The target is a SnoaL-like domain-containing protein from Actinomadura, and the sequence used may be a single domain of it: MTAEQAVTDAYTAYWDASPRAAVLPREQGRAVLAPYSEPTHTEKLLDGAANWQRKGVEPWGRVIVHVTSVKVNGHYARVTDCQDVSHAGIARARTHQLIPGTAGSPRVEIAADMLQGADGRWRLKQKMLMGNRCEPSRS
The binder is a nanobody, a single antibody domain of 117 residues, and its starting sequence is: QVQLAESGGGLVQPGGSLRLSCSASGGIFFGYIVGWYRQAPGKQRELVASILLFSDGYTNYADSVKGRFTISRDNVEKRVYLEMNNLKPEDTAVYYCNAETWSDQYWGQGTQVTVSS

Structure prediction before any mutation:
């Protein structure tokens, strides 16, 4: 497995884990995120999840990542993702029902920094929403 | 990178009105909770109002502004507004636009609102 493929797999797994973590009690959410996210980013995500829990909302559906670039330099990597968020949205936590009109954009450009730990795992350190002018098929 | 820009602040007399505007580059209003926060000198930043994009079913207001402030959105122009009426000296603060997902938050630079005779 190349370093670029390992980074891509870890990045993809982060997006699968994070909505699951967001609906759990904080300690359990931290445990779910620990393999995929650096501690500082994990706490930021858990703070956001706590705010959503207090507002009675939760993530609905799933994002589809389309990684368009991976640049590895030692134990650091930069990922660019033209993410499809059109099948993800916001639900009321009490009923789990999607709030109509909350689905995301089919093209969301995300940049992410990944760090490789001593255990060899790539974890997300930070991410930035860059815009919505991207093409999912670039590599 | 997503960036938020506030406008519409200024100096106004008690009882007056202002309309704040927040714009976002990069499509930030899709799937986001957008809010206005304020911070007066020496105080903690506090939520003023928030709105869930593309839904009429969620708005949230601080008790101190209910009935006086209205948050709204324009999905075509990708803007969020805070209409502030019957302003009081205690509304004096820097007002910040915030956009958040379940995993992230973005802040504007702030716009000053001063309510004084």
């Amino acid at each position: 497995m190349t370093a670029e493929q390992a980074v891509t797999d870890a990045y993809t797994a982060y997006w699968d884990a994070s909505p699951r973590a967001a609906v759990l009690p904080r300690e359990q959410g931290r445990a779910v995120l620990a393999p995929y996210s650096e501690p500082t980013h994990t706490e930021k995500l858990l703070d956001g999840a706590a705010n959503w829990q207090r507002k009675g909302v939760e993530p609905w559906g799933r994002v589809i990542v389309h990684v368009t670039s991976v640049k590895v330099n030692g134990h650091y990597a930069r990922v660019t993702d033209c993410q499809d968020v059109s099948h993800a949205g916001i639900a009321r936590a009490r009923t789990h029902q999607l709030i109509p009109g909350t689905a995301g954009s089919p093209r969301v450009e995300i940049a992410a920094d990944m760090l490789q730990g001593a255990d060899g795992r790539w974890r997300l350190k930070q991410k930035m929403l860059m815009g919505n002018r991207c093409e999912p098929s670039r590599s | 990178q997503v960036q938020l820009a506030e406008s519409g602040g200024g100096l106004v007399q008690p009882g007056g009105s202002l309309r704040l505007s927040c714009s976002a580059s990069g499509g930030i209003f899709f799937g986001y909770i957008v809010g206005w926060y304020r911070q007066a000198p020496g105080k903690q930043r506090e939520l003023v109002a928030s709105i869930l994009l593309f839904s009429d079913g969620y708005t949230n207001y601080a008790d101190s502004v209910k009935g006086r402030f209205t948050i709204s959105r324009d999905n075509v122009e990708k803007r969020v507004y805070l209409e502030m009426n019957n302003l009081k000296p205690e509304d004096t603060a820097v007002y910040y636009c915030n956009a958040e997902t379940w995993s992230d938050q973005y802040w504007g630079q702030g716009t000053q609102v001063t309510v004084s005779s």

Numbering runs sequentially along each chain as shown. The site on the target combines three kinds of surface. Its helices contribute Trp15, Pro19, Ala22, Leu45, Trp52 and Lys55, among others; its strands contribute Val57, Ile90, Arg92, Lys127 and Leu129; and a loop runs from Ile99 to Ser105. The surface is therefore largely nonpolar but carries several positive charges. The binder can address it with its three variable loops, CDR1, CDR2 and CDR3, and with a few framework residues. The starting design has no reliably predicted placement on the target. Structures and outcomes alike are computed here, and nothing has been measured.

Trial 1 looks at aspartate 104 to asparagine, in CDR3, and the predicted call is that it reduces binding. The mutation removes a negative charge while keeping a side chain of similar size. Neither the starting design nor the variant is placed with confidence, so there are no dependable contacts at this position to compare, and the structures do not explain the result. The starting sequence remains the working design, with Asp104 in place.

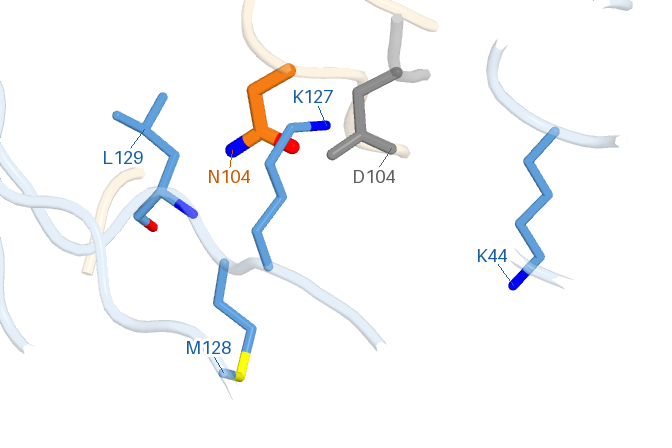
Aspartate 104 to asparagine, with the old side chain in gray, the new one in orange, and the target's Lys44, Lys127, Met128 and Leu129 in blue. These views use one predicted model apiece and draw its polar contacts as dashes; only those that persist from model to model count as bonds in the text.

Trial 2 changes phenylalanine 54 to asparagine, in CDR2, and the computed effect on the binder's hold on the target is a much tighter one. The complex can now be placed well enough for its contacts to be read, yet Asn54 itself has no lasting contact with the target. The gain therefore cannot be traced to a new interaction at this residue. One possible inference is that a polar side chain suits a position left facing water better than a large nonpolar ring does. The mutation is carried forward, and the working design now contains Asn54.

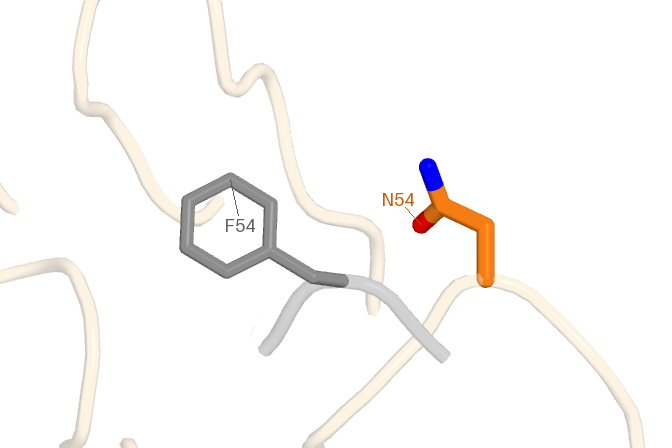
Phenylalanine 54 to asparagine, with the old binder laid onto the new pose and no target residue close enough to be drawn.

In trial 3, the threonine 101 to valine form of the binder is predicted to grip the target far less tightly. In the working design, Thr101 of CDR3 makes only marginal contact with the target's Trp52. Val101 instead rests against the target's Leu129, and the whole binder shifts. Ile28, Phe30 and Asn54 gain contacts in the new placement, but Trp102 loses its contact with Pro19 and its backbone hydrogen bond with Ala49, and Leu53 leaves Ile99. A plausible reading is that the nonpolar valine favors a nonpolar neighbor at the expense of the original arrangement. Thr101 stays.

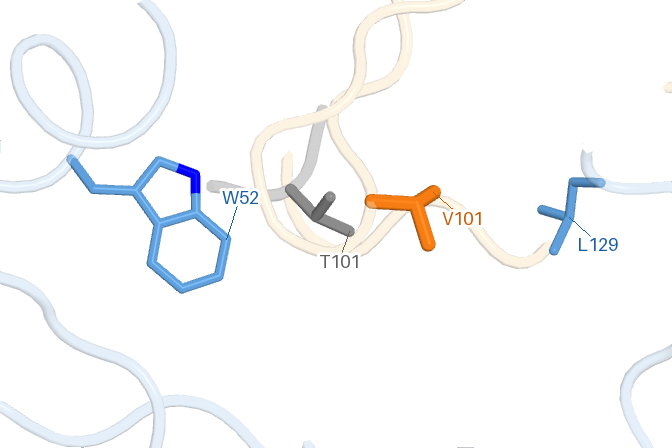
Threonine 101 to valine, shown with the target's Trp52 and Leu129.

Trial 4 combines isoleucine 28 to valine with isoleucine 33 to leucine, both in CDR1. Regarding the target, the double variant is modelled as a far worse binder than the working design. Ile28 sits against the target's Leu129, and Val28 has no lasting contact; the shorter side chain may simply not reach. Leu33 keeps the contact with Trp52 that Ile33 makes. Elsewhere, Leu53 and Tyr58 of the binder both lose Ile99. Because the two mutations are made together, the loss cannot be assigned to either one. Both isoleucines are retained.

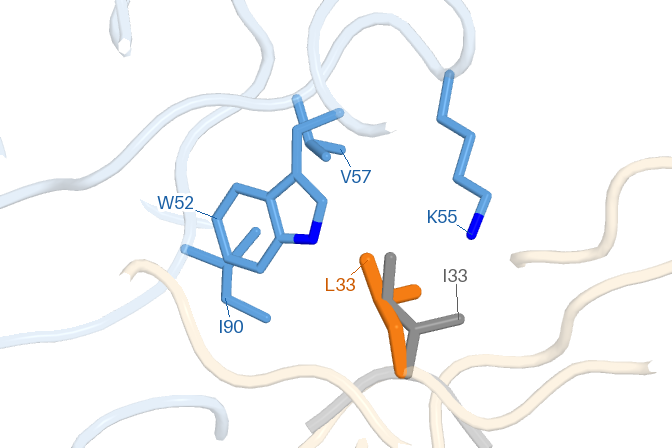
Isoleucine 33 to leucine, shown with the target's Trp52, Lys55, Val57 and Ile90.

Trial 5 returns to CDR3 with aspartate 104 to glutamine, which is likely, by prediction, to be strongly detrimental to binding the target relative to the working design. Asp104 now has a readable role: it forms a salt bridge with the target's Lys127. With Gln104 the complex is no longer placed with confidence. Glutamine is polar but uncharged, so the loss of charge attraction to Lys127 is a reasonable inference, and it is also consistent with the asparagine result in trial 1. Asp104 remains.

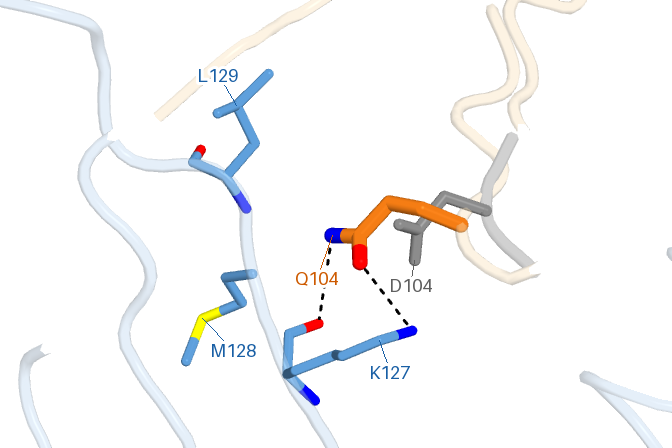
Aspartate 104 to glutamine, shown with the target's Lys127, Met128 and Leu129.

Trial 6 looks at tryptophan 102 to tyrosine, in CDR3, and the predicted call is that it enhances binding. Trp102 lies among the target's Ser18, Pro19, Ala22, Leu45, Trp52 and Pro59, with a backbone hydrogen bond to Ala49. Tyr102 keeps every one of these contacts and adds a hydrogen bond to Ser18. The likely advantage is that tyrosine remains aromatic while bringing a hydroxyl group to a pocket that has a polar residue at its edge. Further contacts appear elsewhere, from Ile28 to Gly131 and Asn132 and from Tyr58 to Arg92. Tyr102 enters the working design.

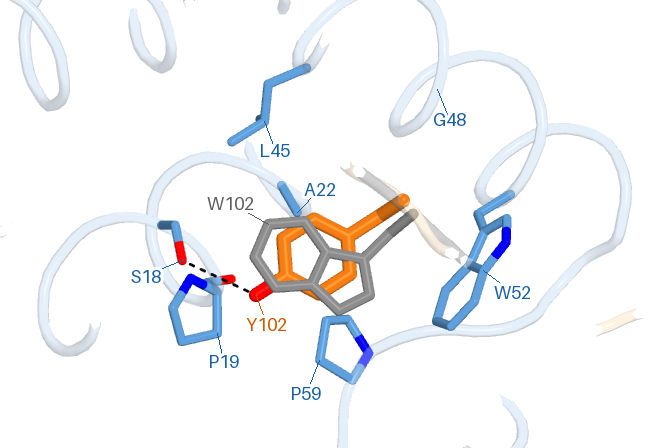
Tryptophan 102 to tyrosine, shown with the target's Ser18, Pro19, Ala22, Leu45, Gly48, Trp52 and Pro59.

Trial 7 changes serine 103 to glycine, and the computed effect on the binder's hold on the target is a much looser one. Ser103, next to Tyr102 in CDR3, touches the target's Leu45 and hydrogen-bonds to Lys127. Glycine has no side chain with which to do either, which may account for the result, and the variant's placement is no longer reliable. Ser103 stays.

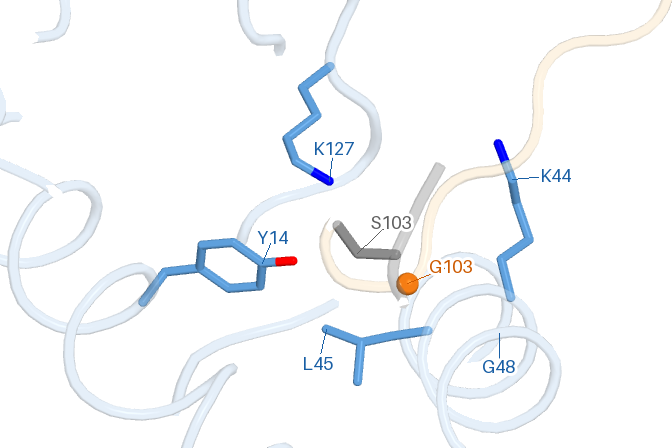
Serine 103 to glycine, shown with the target's Tyr14, Lys44, Leu45, Gly48 and Lys127.

In trial 8, the isoleucine 28 to lysine form of the binder is predicted to grip the target about as tightly as before. Ile28 of CDR1 rests against the target's Leu129, Gly131 and Asn132, whereas Lys28 retains only a slight contact with Asn132. Leu53 also loses Thr102. Since these losses leave the ranking about level, the nonpolar contacts of Ile28 appear to contribute little by themselves. The mutation is not adopted, and Ile28 is kept.

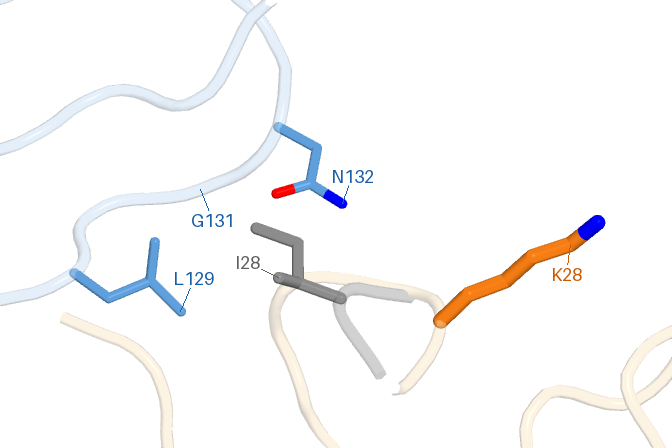
Isoleucine 28 to lysine, shown with the target's Leu129, Gly131 and Asn132.

Trial 9 pairs leucine 52 to isoleucine with glycine 57 to glutamate, both in CDR2. Regarding the target, this double variant is modelled as a better binder than the working design. Ile52 keeps the contacts of Leu52 with the target's Ile90, Ile99 and Thr102. Position 57 changes more: Gly57 only grazes Arg92, while Glu57 lies against Pro100 and hydrogen-bonds to Arg92 through its backbone. The larger side chain plausibly provides the new contact with Pro100. Ile33 and Tyr37 gain contacts with Lys55, and Ser55 gains a hydrogen bond to the backbone of Pro100, while Val2 and Ile28 lose Leu129. The mutations are not separated, so the gain belongs to the pair. Both are carried forward.

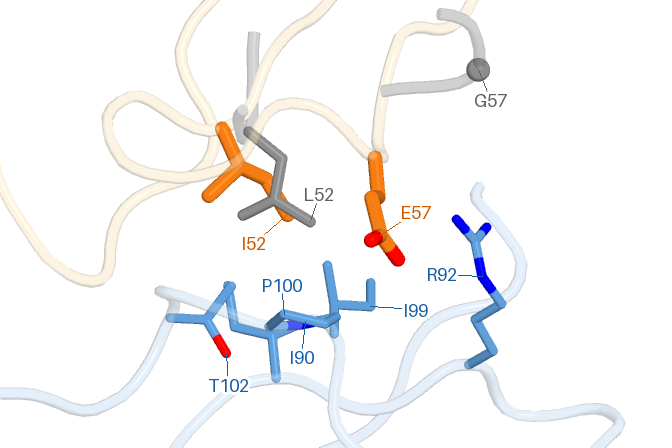
Leucine 52 to isoleucine and glycine 57 to glutamate, shown with the target's Ile90, Arg92, Ile99, Pro100 and Thr102.

Trial 10 takes glutamate 57 to glutamine, which is likely, by prediction, to be neutral for binding the target relative to the working design. Gln57 reproduces both contacts of Glu57, the backbone hydrogen bond to Arg92 and the contact with Pro100. The two side chains are close in size, and the negative charge does not seem to be needed here, even beside an arginine. Glu57 is retained.

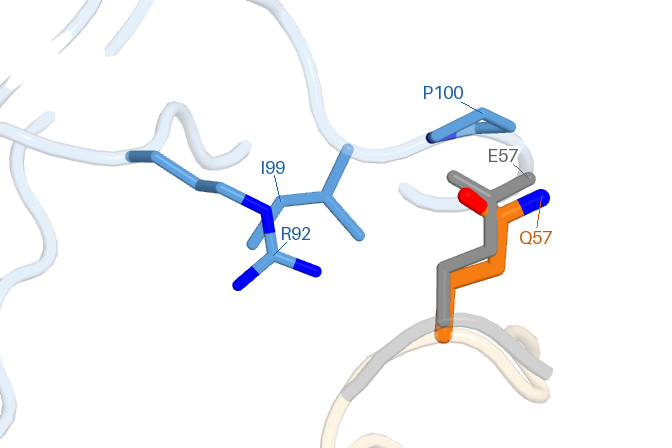
Glutamate 57 to glutamine, shown with the target's Arg92, Ile99 and Pro100.

Trial 11 looks at isoleucine 33 to tyrosine together with serine 103 to asparagine, and the predicted call is that the pair reduces binding. Ile33 touches the target's Trp52 and Lys55; Tyr33 keeps only Lys55. Asn103 still meets Leu45, but its hydrogen bond to Lys127 now comes from the backbone rather than the side chain. Hydrogen bonds from Tyr37 to Lys55, from Ser55 to Pro100 and from Glu57 to Arg92 disappear, although Val2, Ile28 and Leu53 gain nonpolar contacts. The bulkier residues may disturb the fit, but the trial cannot say which matters more. Ile33 and Ser103 remain.

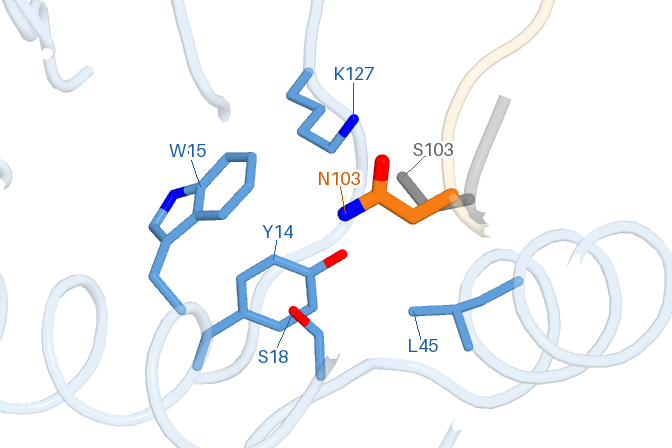
Serine 103 to asparagine, shown with the target's Tyr14, Trp15, Ser18, Leu45 and Lys127.

Trial 12 changes isoleucine 52 to tyrosine and threonine 101 to leucine, and the computed effect on the binder's hold on the target is a much looser one. Ile52 sits against the target's Ile90, Ile99 and Thr102, and Thr101 makes slight contact with Gly48 and Trp52. The variant has no reliable placement, so the fate of these contacts is unknown. Both replacements are larger than the originals and may be too large for their positions, but their effects are not separated. The working design is unchanged.

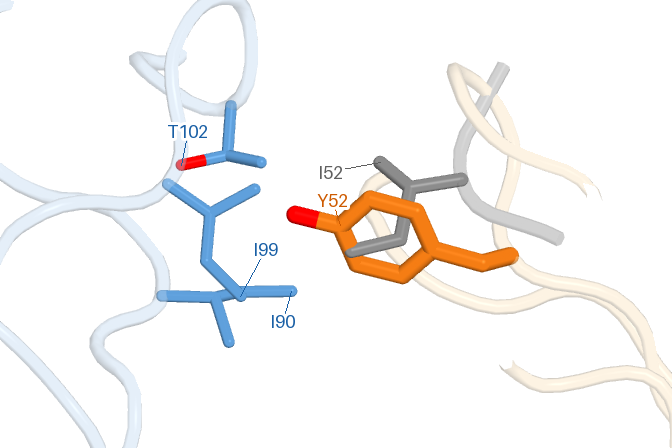
Isoleucine 52 to tyrosine, shown with the target's Ile90, Ile99 and Thr102.

In trial 13, the form of the binder with phenylalanine 30 to tyrosine and serine 50 to aspartate is predicted to grip the target more tightly. Phe30 of CDR1 has no lasting contact, whereas Tyr30 rests against the target's Gly104 and Ser105. Ser50 of CDR2 only brushes Lys55, whereas Asp50 forms a salt bridge with it. Opposite charges make this second change easy to rationalize, though the gain still belongs to the pair. Val2 regains Leu129, Tyr37 bonds to Asn51, and Tyr106 bonds to the backbone of Leu129; Ile33 loses Lys55 and Glu100 loses its contact with Trp52. Both mutations join the working design.

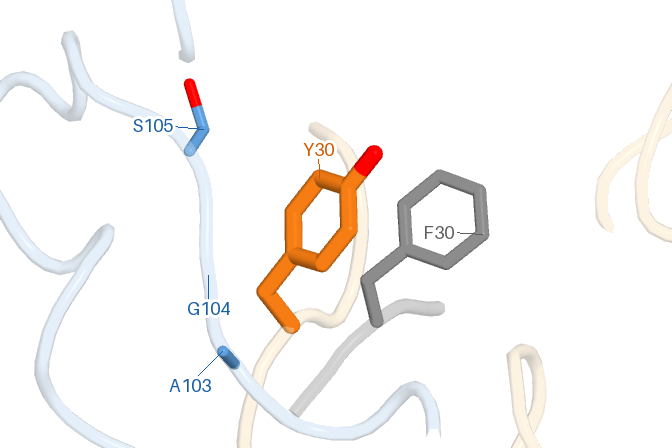
Phenylalanine 30 to tyrosine, shown with the target's Ala103, Gly104 and Ser105.

Trial 14 combines isoleucine 28 to threonine with tyrosine 106 to tryptophan. Regarding the target, the double variant is modelled as about as good a binder as the working design. Thr28 keeps the contact with Asn132 that Ile28 makes. Trp106 loses the hydrogen bond of Tyr106 to the backbone of Leu129, and Val2 also leaves Leu129. The contacts lost would suggest a weaker complex, so they do not explain the level result; they may simply count for little. Neither mutation is adopted.

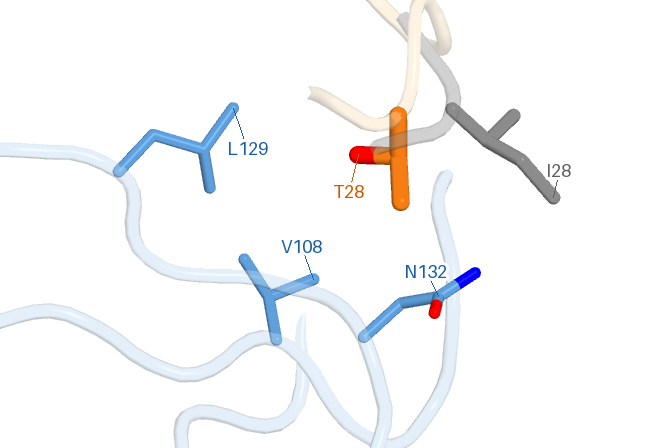
Isoleucine 28 to threonine, shown with the target's Val108, Leu129 and Asn132.

Trial 15 joins tyrosine 58 to arginine, in CDR2, with serine 103 to lysine, a pair that is likely, by prediction, to be strongly detrimental to binding the target relative to the working design. Tyr58 touches the target's Val57, and Arg58 has no lasting contact. Lys103 keeps Leu45, adds Trp15 and bonds to Lys127 only through its backbone. Placing a positive side chain near Lys127 is probably unfavorable, but the share of each mutation is unknown. Glu57 gains a salt bridge with Arg92 and Thr101 gains Trp52, while Tyr37 loses Asn51, Ile52 loses Thr102 and Ser55 loses Pro100. Tyr58 and Ser103 stay.

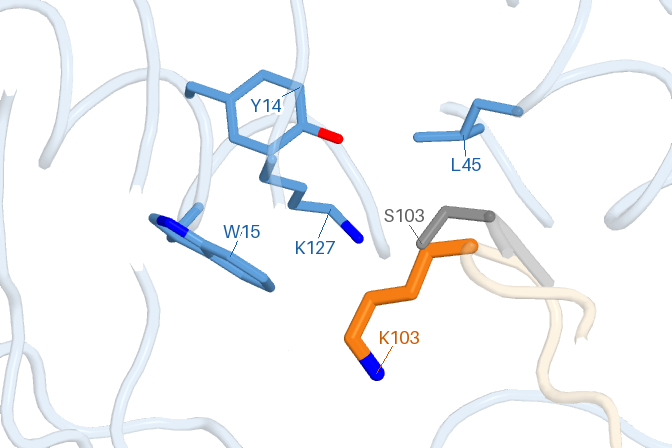
Serine 103 to lysine, shown with the target's Tyr14, Trp15, Leu45 and Lys127.

The overall best is thus the design reached in trial 13. It differs from the start by Tyr30, Asp50, Ile52, Asn54, Glu57 and Tyr102, is predicted to bind far better than the start, and has a confidently predicted interface: QVQLAESGGGLVQPGGSLRLSCSASGGIFYGYIVGWYRQAPGKQRELVADIILNSDEYTNYADSVKGRFTISRDNVEKRVYLEMNNLKPEDTAVYYCNAETYSDQYWGQGTQVTVSS

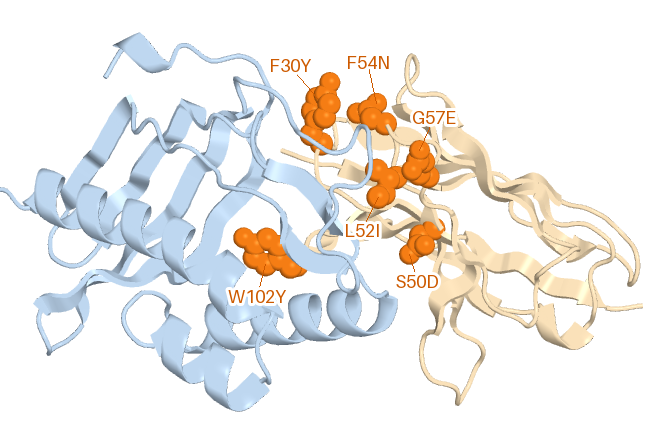
The whole final complex, with the target in pale blue, the binder in pale orange, and the side chains that differ from the start as orange spheres.

Taken together, the predictions favor a binder that places CDR3 firmly against the helices and Lys127. Position 102 needs an aromatic side chain, with tyrosine preferred to tryptophan. Position 103 favors a small serine: glycine alone is predicted to be much worse, and asparagine and lysine appear only in pairs that lose. Position 104 needs the negative charge of aspartate facing Lys127, since both uncharged replacements fall behind. Position 101 favors threonine; valine alone costs a great deal, and leucine fails in a pair.

In CDR2, an aspartate at 50 can pair with Lys55, and a compact nonpolar residue at 52 suits Ile90, Ile99 and Thr102, although the evidence for both comes from paired mutations. Position 54 favors polar asparagine over phenylalanine, for reasons the contacts do not show. Position 57 accepts glutamate or glutamine equally, and tyrosine is the safer choice at 58. In CDR1, tyrosine at 30 belongs to a favorable pair, isoleucine at 33 is best left alone, and position 28 is tolerant, with lysine costing nothing noticeable. The predictions advise against removing the charge at 104, adding a positive one at 103, or placing larger nonpolar side chains at 101.